Q: The target is an Lrp/AsnC ligand binding domain-containing protein from Alphaproteobacteria.

Target sequence: MFVSTSQDGPHRTLTLMETGTLLGFTVRVREDYDVNAVRAVMMVEVVGKSTTQVIRKLRGLTEISALHTTNGNWDLVADIRAASLADFDRVLREVRMIDGVANSETSLLLSSV

Starting minibinder: SKKRRRRRAAMRKAFREMVKALREGEEEALRAFEESGGAISREELREYLDRMFDRGMEEFRARMAEIDAEMEAEEED

Modelled complex:
């Protein structure tokens, strides 16, 4: 359990670590991260009446650990867990190629650790 | 239709709000981890972030249900 003990004081050092600005730290953090699970969320826009077909194809992607639909079934939100950034990139490409997907918006949540 | 467009906009807004909250929480957790001087392990940080992300996704699901209920009530009126 983490307790935020940070006041307004020494956040300068954390900013450098968060952005991966040091060459050594950046490389090692990314290497470690690439061998661990990558977490992301993705919103998918679906064309008209294609939602059922798109859902079935999305459920064929094992990296999508959860899929949430709206009552109208035209926007979807996927919780993505991938083994690597490479697998994550492949999943994004596969989603964009699904017939019925008009657009997608993705945010990678742990890429800097 | 206007109603479908409004629903889409509300869902996208809720999605972006969730992402912003998760990124802010991640930044705060990373700051606390680094300031701990080793008292917090990388495994503990990962477990905390996963729980925070899970809670964020649950909250987002609830927000989607609220938006859907709102749009259905407007349709009946």
């Amino acid at each position: 359990m983490f307790v935020s003990t940070s006041q307004d004081g020494p956040h300068r050092t954390l900013t450098l670590m968060e952005t991966g600005t040091l060459l050594g730290f950046t490389v090692r953090v990314r290497e470690d991260y690439d061998v661990n699970a990558v977490r992301a969320v993705m919103m998918v826009e679906v064309v008209g009446k294609s939602t059922t077909q798109v859902i079935r194809k999305l459920r064929g992607l094992t990296e999508i650990s959860a899929l949430h639909t709206t009552n109208g079934n035209w926007d979807l939100v996927a919780d993505i867990r991938a083994a690597s950034l490479a697998d994550f990139d492949r999943v994004l490409r596969e989603v964009r190629m699904i017939d019925g997907v008009a657009n997608s918006e993705t945010s990678l949540l742990l890429s800097s650790v | 239709s206007k109603k479908r467009r409004r629903r889409r906009a509300a869902m996208r807004k809720a999605f972006r709000e969730m992402v912003k909250a998760l990124r802010e929480g991640e930044e705060e957790a990373l700051r606390a981890f680094e300031e701990s001087g080793g008292a917090i392990s990388r495994e503990e940080l990962r477990e905390y972030l996963d729980r925070m992300f899970d809670r964020g996704m649950e909250e987002f699901r609830a927000r989607m249900a609220e938006i859907d209920a709102e749009m259905e009530a407007e349709e009946e009126d």

A: Every structure and binding verdict here comes from computation, not from experiment.

Q: The first mutant makes two replacements in the binder, L30→A in helix 1 and D68→S in helix 2. L30 grazes target V113, and D68 rests against target N71. What happens?

A: It ranks level with the starting design, which remains the incumbent. Neither new residue keeps a partner, and the binder moves so that its R8 pairs with target D75. The old contacts seem dispensable.

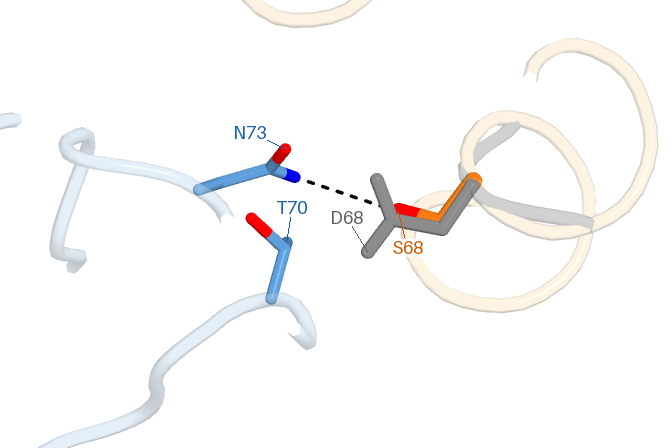
D68→S near target T70 and N73, with the old side chain gray, the new one orange and target residues blue. These views use one predicted model apiece and draw its polar contacts as dashes; some don't hold up in repeat predictions, and the text doesn't count them.

Q: Binder R16, in helix 1, forms a salt bridge with target E105. What about R16→Q?

A: The ranking holds steady. Glutamine hydrogen-bonds to the same glutamate, and binder R8 and R61 gain polar links to target D75 and H68. A neutral hydrogen-bond donor apparently suffices here.

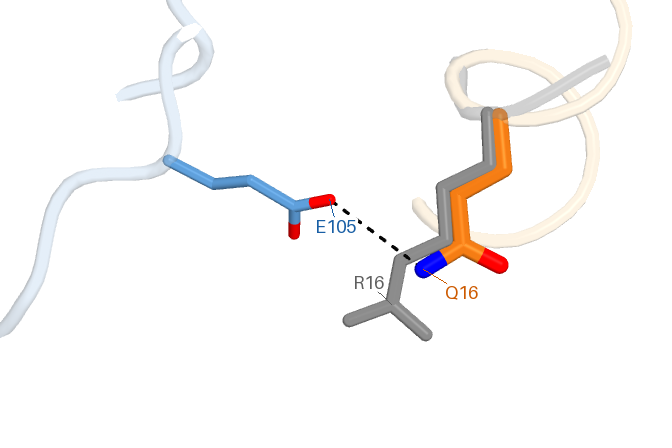
R16→Q beside target E105.

Q: Binder R8, in helix 1, lies against target W74 and forms a salt bridge with target E45. How does R8→E fare?

A: It ranks lower, and no reliable bound arrangement emerges. The reversal puts a negative charge near the target's acidic E45 and D75, so repulsion is the likely cause.

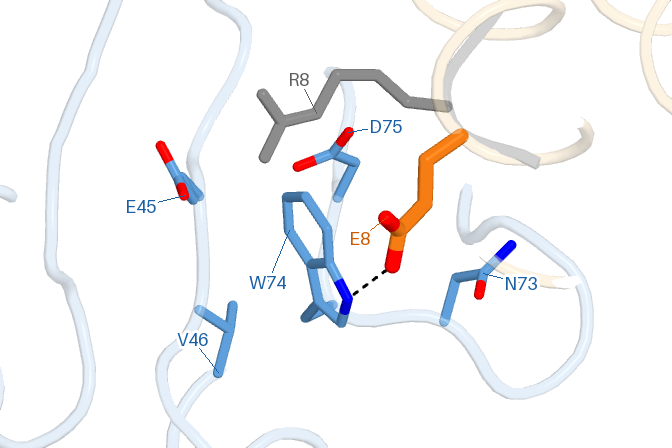
R8→E with target E45, V46, N73, W74 and D75.

Q: Next come R12→A and E28→F in helix 1. R12 touches target M43 and pairs with target E45, while E28 has no regular partner.

A: This mutant ranks lower. Alanine still reaches target M43 but cannot make the salt bridge, and binder R8 leaves target W74 as it gains D75. The lost bridge is a plausible cause, though F28, which finds no partner, may contribute.

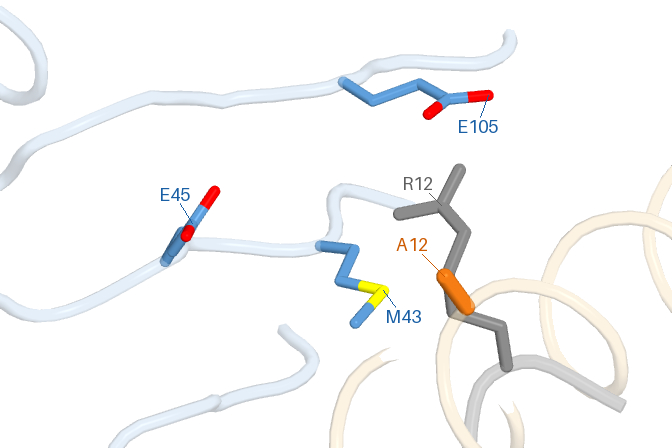
R12→A with target M43, E45 and E105.

Q: Binder M18, in helix 1, sits against V41 on a target strand. What does M18→Y do?

A: It ranks higher and becomes the incumbent. Tyrosine keeps the valine contact while the binder resettles: its R8 trades contact with target W74's side chain for hydrogen bonds to the backbone of V46 and W74, and its M57 reaches target H68. The broad, rigid ring may seat the helices better on this surface.

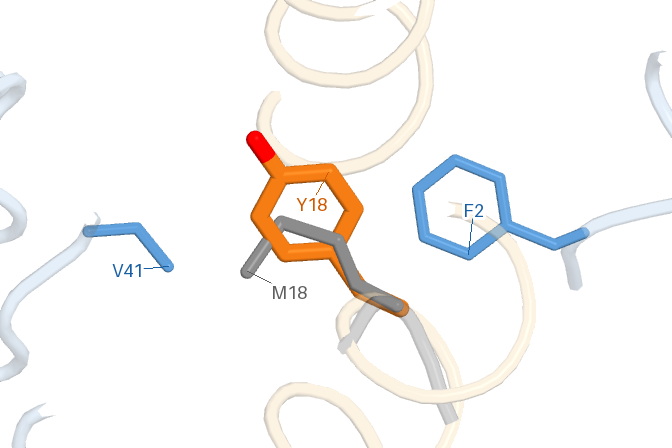
M18→Y with target F2 and V41.

Q: Now R23→L in helix 1 and R42→Q in helix 2. R23 hydrogen-bonds to target S107 and the L108 backbone, and R42 to the backbone of target V113.

A: The two designs rank about equally, so the incumbent stays. Leucine only brushes target S107 through L109, whereas glutamine bonds to the target's D32 backbone and leans on its Y33. The gains may offset the losses.

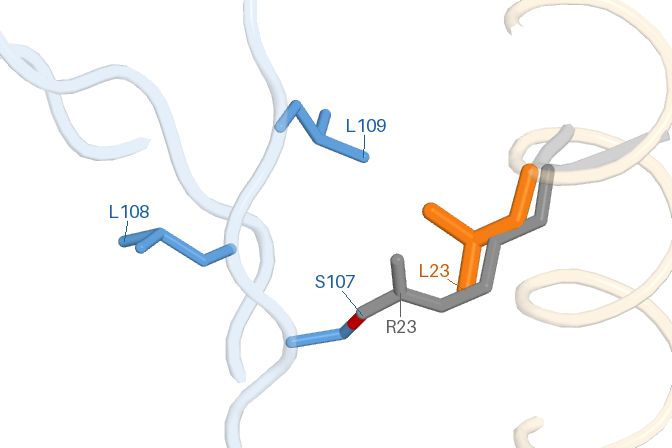
R23→L with target S107, L108 and L109.

Q: Binder M11, in helix 1, lightly touches target M43, T70 and D75. How about M11→Y?

A: The result ranks lower. Tyrosine presses more closely on those same residues, but the binder shifts and its R23 loses the bond to the target's L108 backbone. Perhaps the ring is too bulky here and displaces the helix.

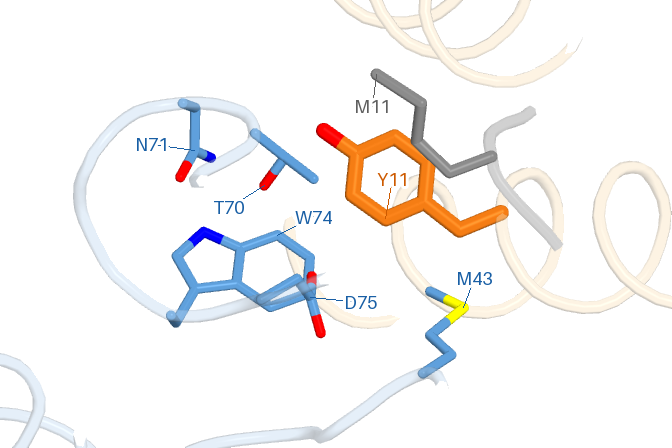
M11→Y with target M43, T70, N71, W74 and D75.

Q: Neither A29 in helix 1 nor E47 in helix 2 has a lasting contact with the target. What follows from A29→D with E47→N?

A: A far lower rank, with no dependable placement on the target. Contacts do not explain this. Aspartate and asparagine both favor helices less than the residues they replace, so the binder's own fold may suffer.

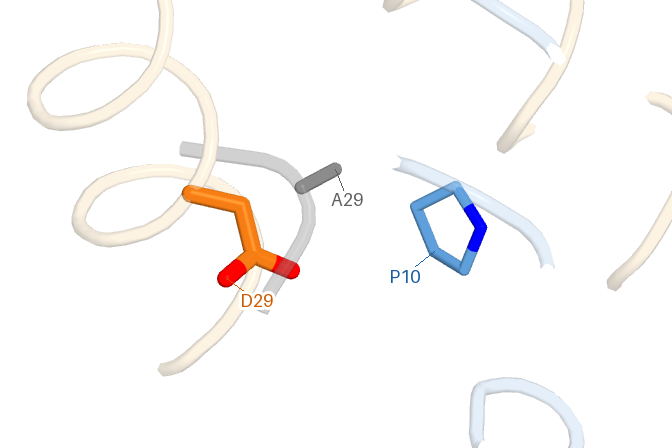
A29→D near target P10.

Q: The next mutant combines E28→A, at a helix 1 position free of target contacts, with L49→F in helix 2, where leucine meets target L110.

A: It ranks below the incumbent. Phenylalanine touches target L110 and S111 as the binder moves, and alanine touches nothing. The ring may fit awkwardly, but both mutants that remove binder E28 rank lower, so the blame is unsettled.

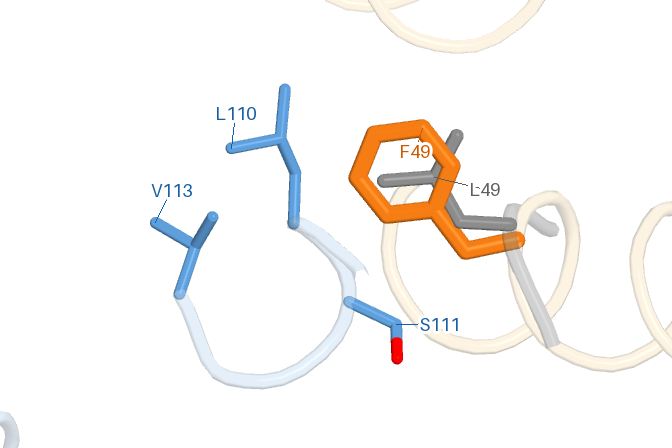
L49→F with target L110, S111 and V113.

Q: What about R16→L with Y48→F? R16 lies along target E105 and pairs with its charge, while Y48, in helix 2, now has no stable partner.

A: This one ranks far lower, and its bound position is uncertain. Unlike glutamine, leucine offers target E105 no hydrogen bond, which suggests position 16 needs a polar tip. Losing the tyrosine hydroxyl could also matter.

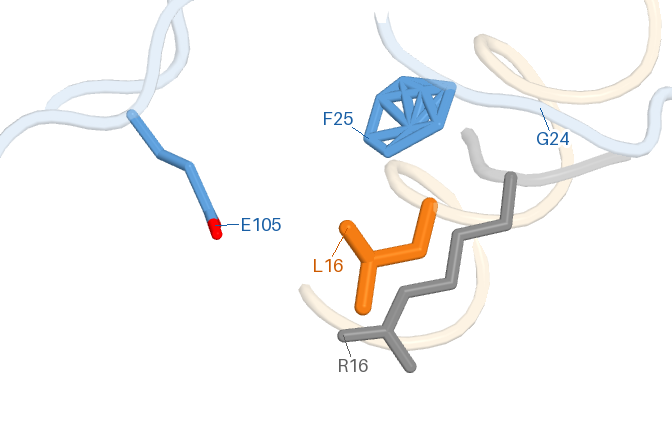
R16→L with target G24, F25 and E105.

Q: Then I40→L, in the binder's loop and clear of the target, comes with F53→D in helix 2. F53 lies against target R39 and L109.

A: The mutant ranks far lower and yields no trustworthy complex. Aspartate removes a large nonpolar surface and brings charge toward the target's L109 and acidic D79. That is probably costly, although the loop replacement is not tested alone.

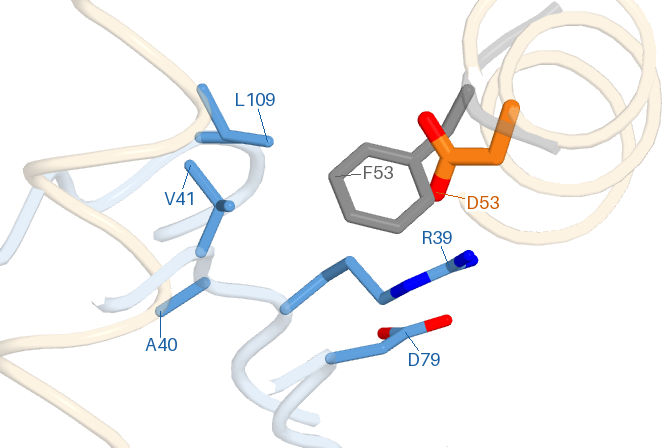
F53→D with target R39, A40, V41, D79 and L109.

Q: I40→L appears again, now with D50→V in helix 2. D50 forms salt bridges with target R39 and R81.

A: Again the rank is far lower, and the docking is unresolved. Valine cannot pair with either arginine, a likely penalty. Since this mutant and the previous one share I40→L, the loop remains a suspect too.

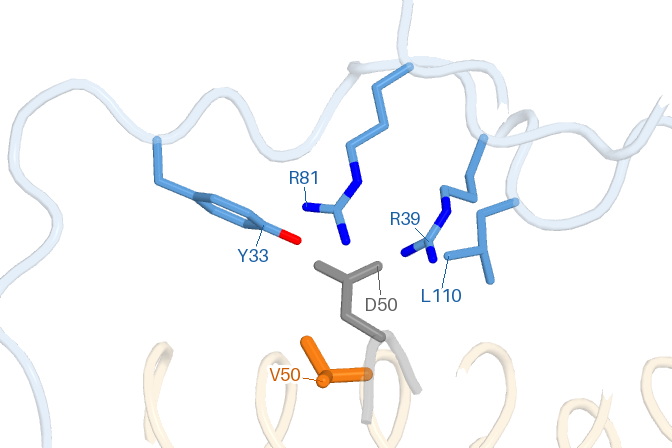
D50→V with target Y33, R39, R81 and L110.

Q: Consider F33→Y in helix 1 and R61→L in helix 2. F33 makes no consistent target contact, and R61 lies against target H68 and hydrogen-bonds to it.

A: This mutant ranks higher, and both replacements join the incumbent. Leucine touches target H68 and V77, and binder M64 reaches target D75, although binder R8 and F15 let go of target V46 and M42. A nonpolar side chain plausibly suits the patch around that valine. Y33 stays off the target, but an indirect contribution is possible.

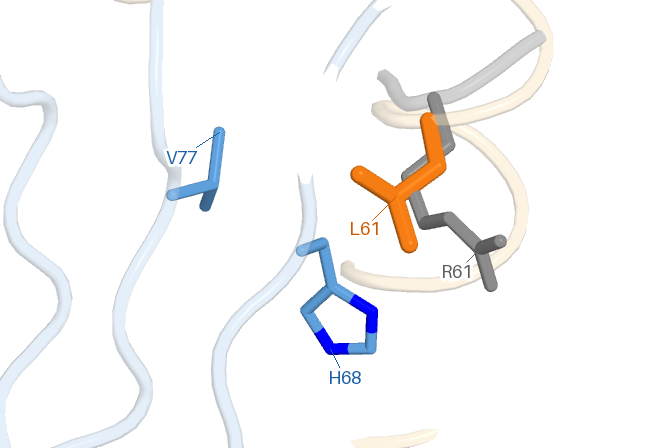
R61→L with target H68 and V77.

Q: Next are D50→I and G56→A, both in helix 2. D50 currently pairs with target R39, and G56 has no partner.

A: It ranks far lower. Isoleucine contacts target V113 instead, and binder F53 and D54 also lose target R39. New contacts along helix 1 do not compensate, and A56 touches nothing. As with valine, removing the acid at position 50 is the likely problem, though neither case isolates it.

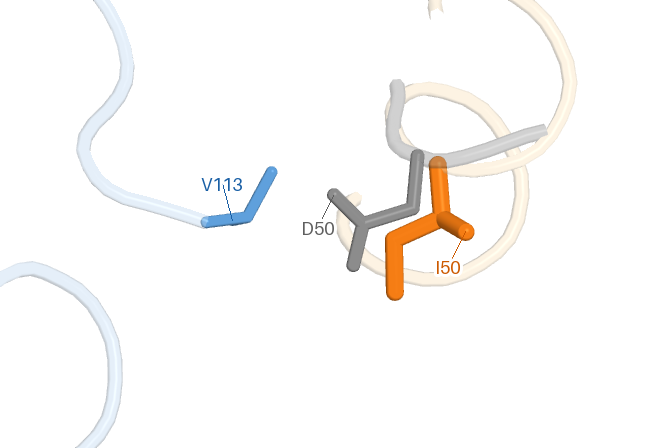
D50→I with target V113.

Q: And E26→I with D50→E? E26, in helix 1, touches target L110 and bonds to its backbone, while D50 has its salt bridge to target R39.

A: The pair ranks higher and is carried forward. Glutamate bridges to both target R39 and R81, and isoleucine settles against target L109. Binder F53 gains target L110, while binder D54 gives up its bridge to target R39 but escapes the like charge of target D79. The longer acid and the added nonpolar contact may both help; their shares are unknown.

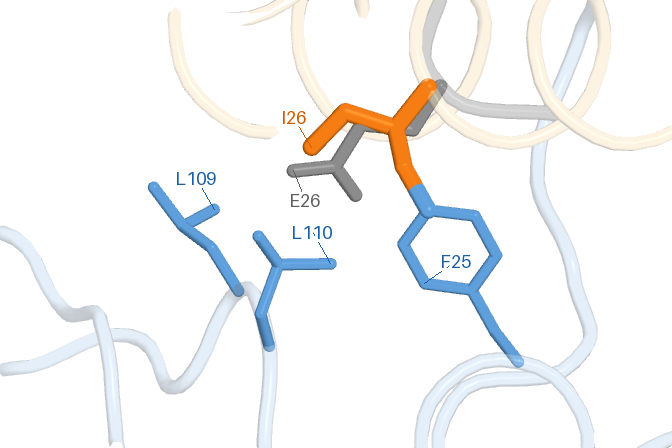
E26→I with target F25, L109 and L110.

Q: Binder R8 now only skims target E45 and V46. What happens with R8→H plus E35→Y, at a helix 1 position without target contacts?

A: The ranking goes lower. Histidine hydrogen-bonds to target E45 and tyrosine finds no partner, while binder F53 and M64 lose target L110 and D75. Together with the R8→E result, this suggests that positive charge suits this acidic region, though the tyrosine may share responsibility.

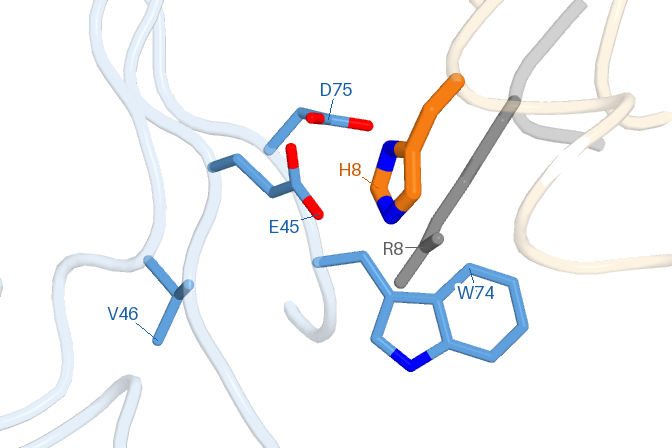
R8→H with target E45, V46, W74 and D75.

Q: Binder E24, in helix 1, has no regular contact with the target. What does E24→I do?

A: It ranks much the same, and the incumbent stands. Isoleucine also stays clear of the target, which probably explains the tolerance. Binder R23 picks up a bond to the target's L23 backbone, and binder R16 lies less closely along target E105.

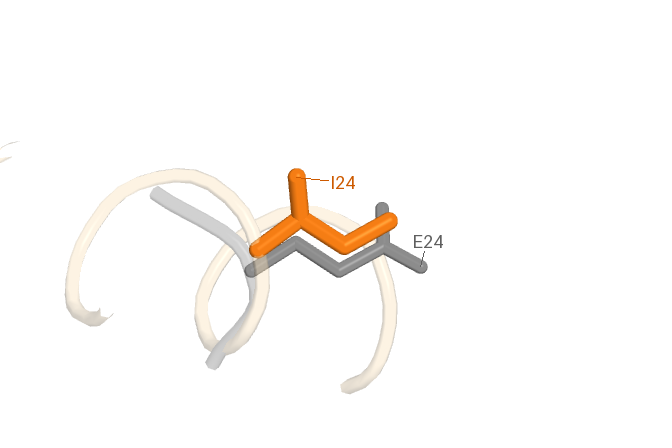
E24→I, with no target residue near enough to draw.

Q: Now L30→V in helix 1 and F60→A in helix 2. L30 brushes target M17 and F25, and F60 rests on target V77.

A: This ranks far lower, with no convincing bound structure. Since alanine at position 30 is tolerated in the first mutant, losing the phenylalanine ring is the stronger suspect. Valine's branching could also strain the helix.

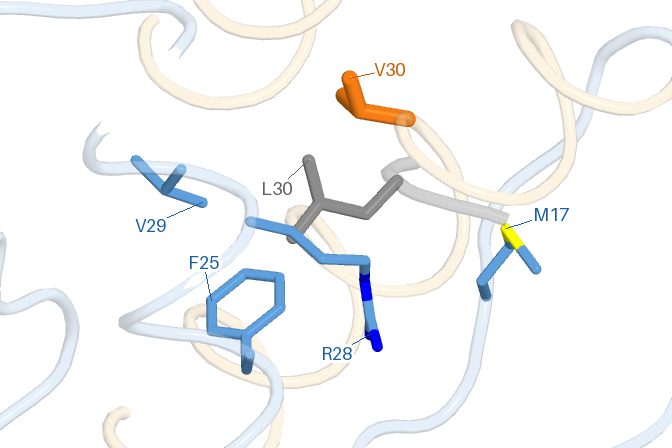
L30→V with target M17, F25, R28 and V29.

Q: What about L22→M with E24→W, both in helix 1? L22 sits against target L109, and E24 has no partner.

A: The rank is essentially unchanged, so neither is kept. Methionine only grazes target L109, while tryptophan reaches target T5 and Q7. The effects may cancel, or both may be small.

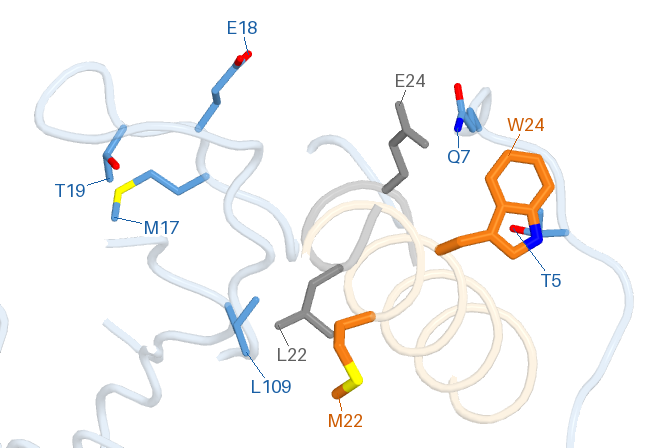
E24→W and L22→M with target T5, Q7, M17, E18, T19 and L109.

Q: Which design comes out best overall?

A: The one carrying M18→Y, E26→I, F33→Y, D50→E and R61→L. It ranks far higher than the start, and its interface is predicted with confidence.

Final sequence: SKKRRRRRAAMRKAFREYVKALREGIEEALRAYEESGGAISREELREYLERMFDRGMEEFLARMAEIDAEMEAEEED

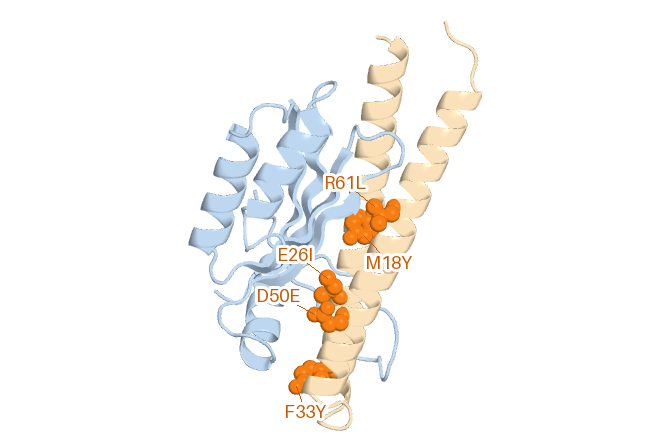
The final complex, with the target pale blue, the binder pale orange and side chains that differ from the start as orange spheres.

Q: What does this target want from a binder?

A: The predictions favor two helices laying nonpolar side chains across the target's strands. Binder F15 covers target V41, M42 and M43, with Y18 also on V41 and M11 on M43. Binder L22, I26 and F53 gather around target L109, and binder M57, F60, L61 and M64 around target V77. Of the replacements kept, only the tyrosine at 18 shows its benefit alone.

Around that core, the predictions favor matched charges: an acid at binder position 50 for target R39 and R81, arginines at 7, 8 and 12 near the target's acidic E45 and D75, and a hydrogen-bond donor at 16 for target E105. Binder position 24 appears tolerant.

They disfavor an acid at binder position 8 and tyrosine at 11. On evidence from paired replacements, they also argue against nonpolar residues at 16 or 50, giving up the rings at 53 or 60, and helix-weakening changes even away from the interface. Extra contacts alone do not guarantee better predicted binding.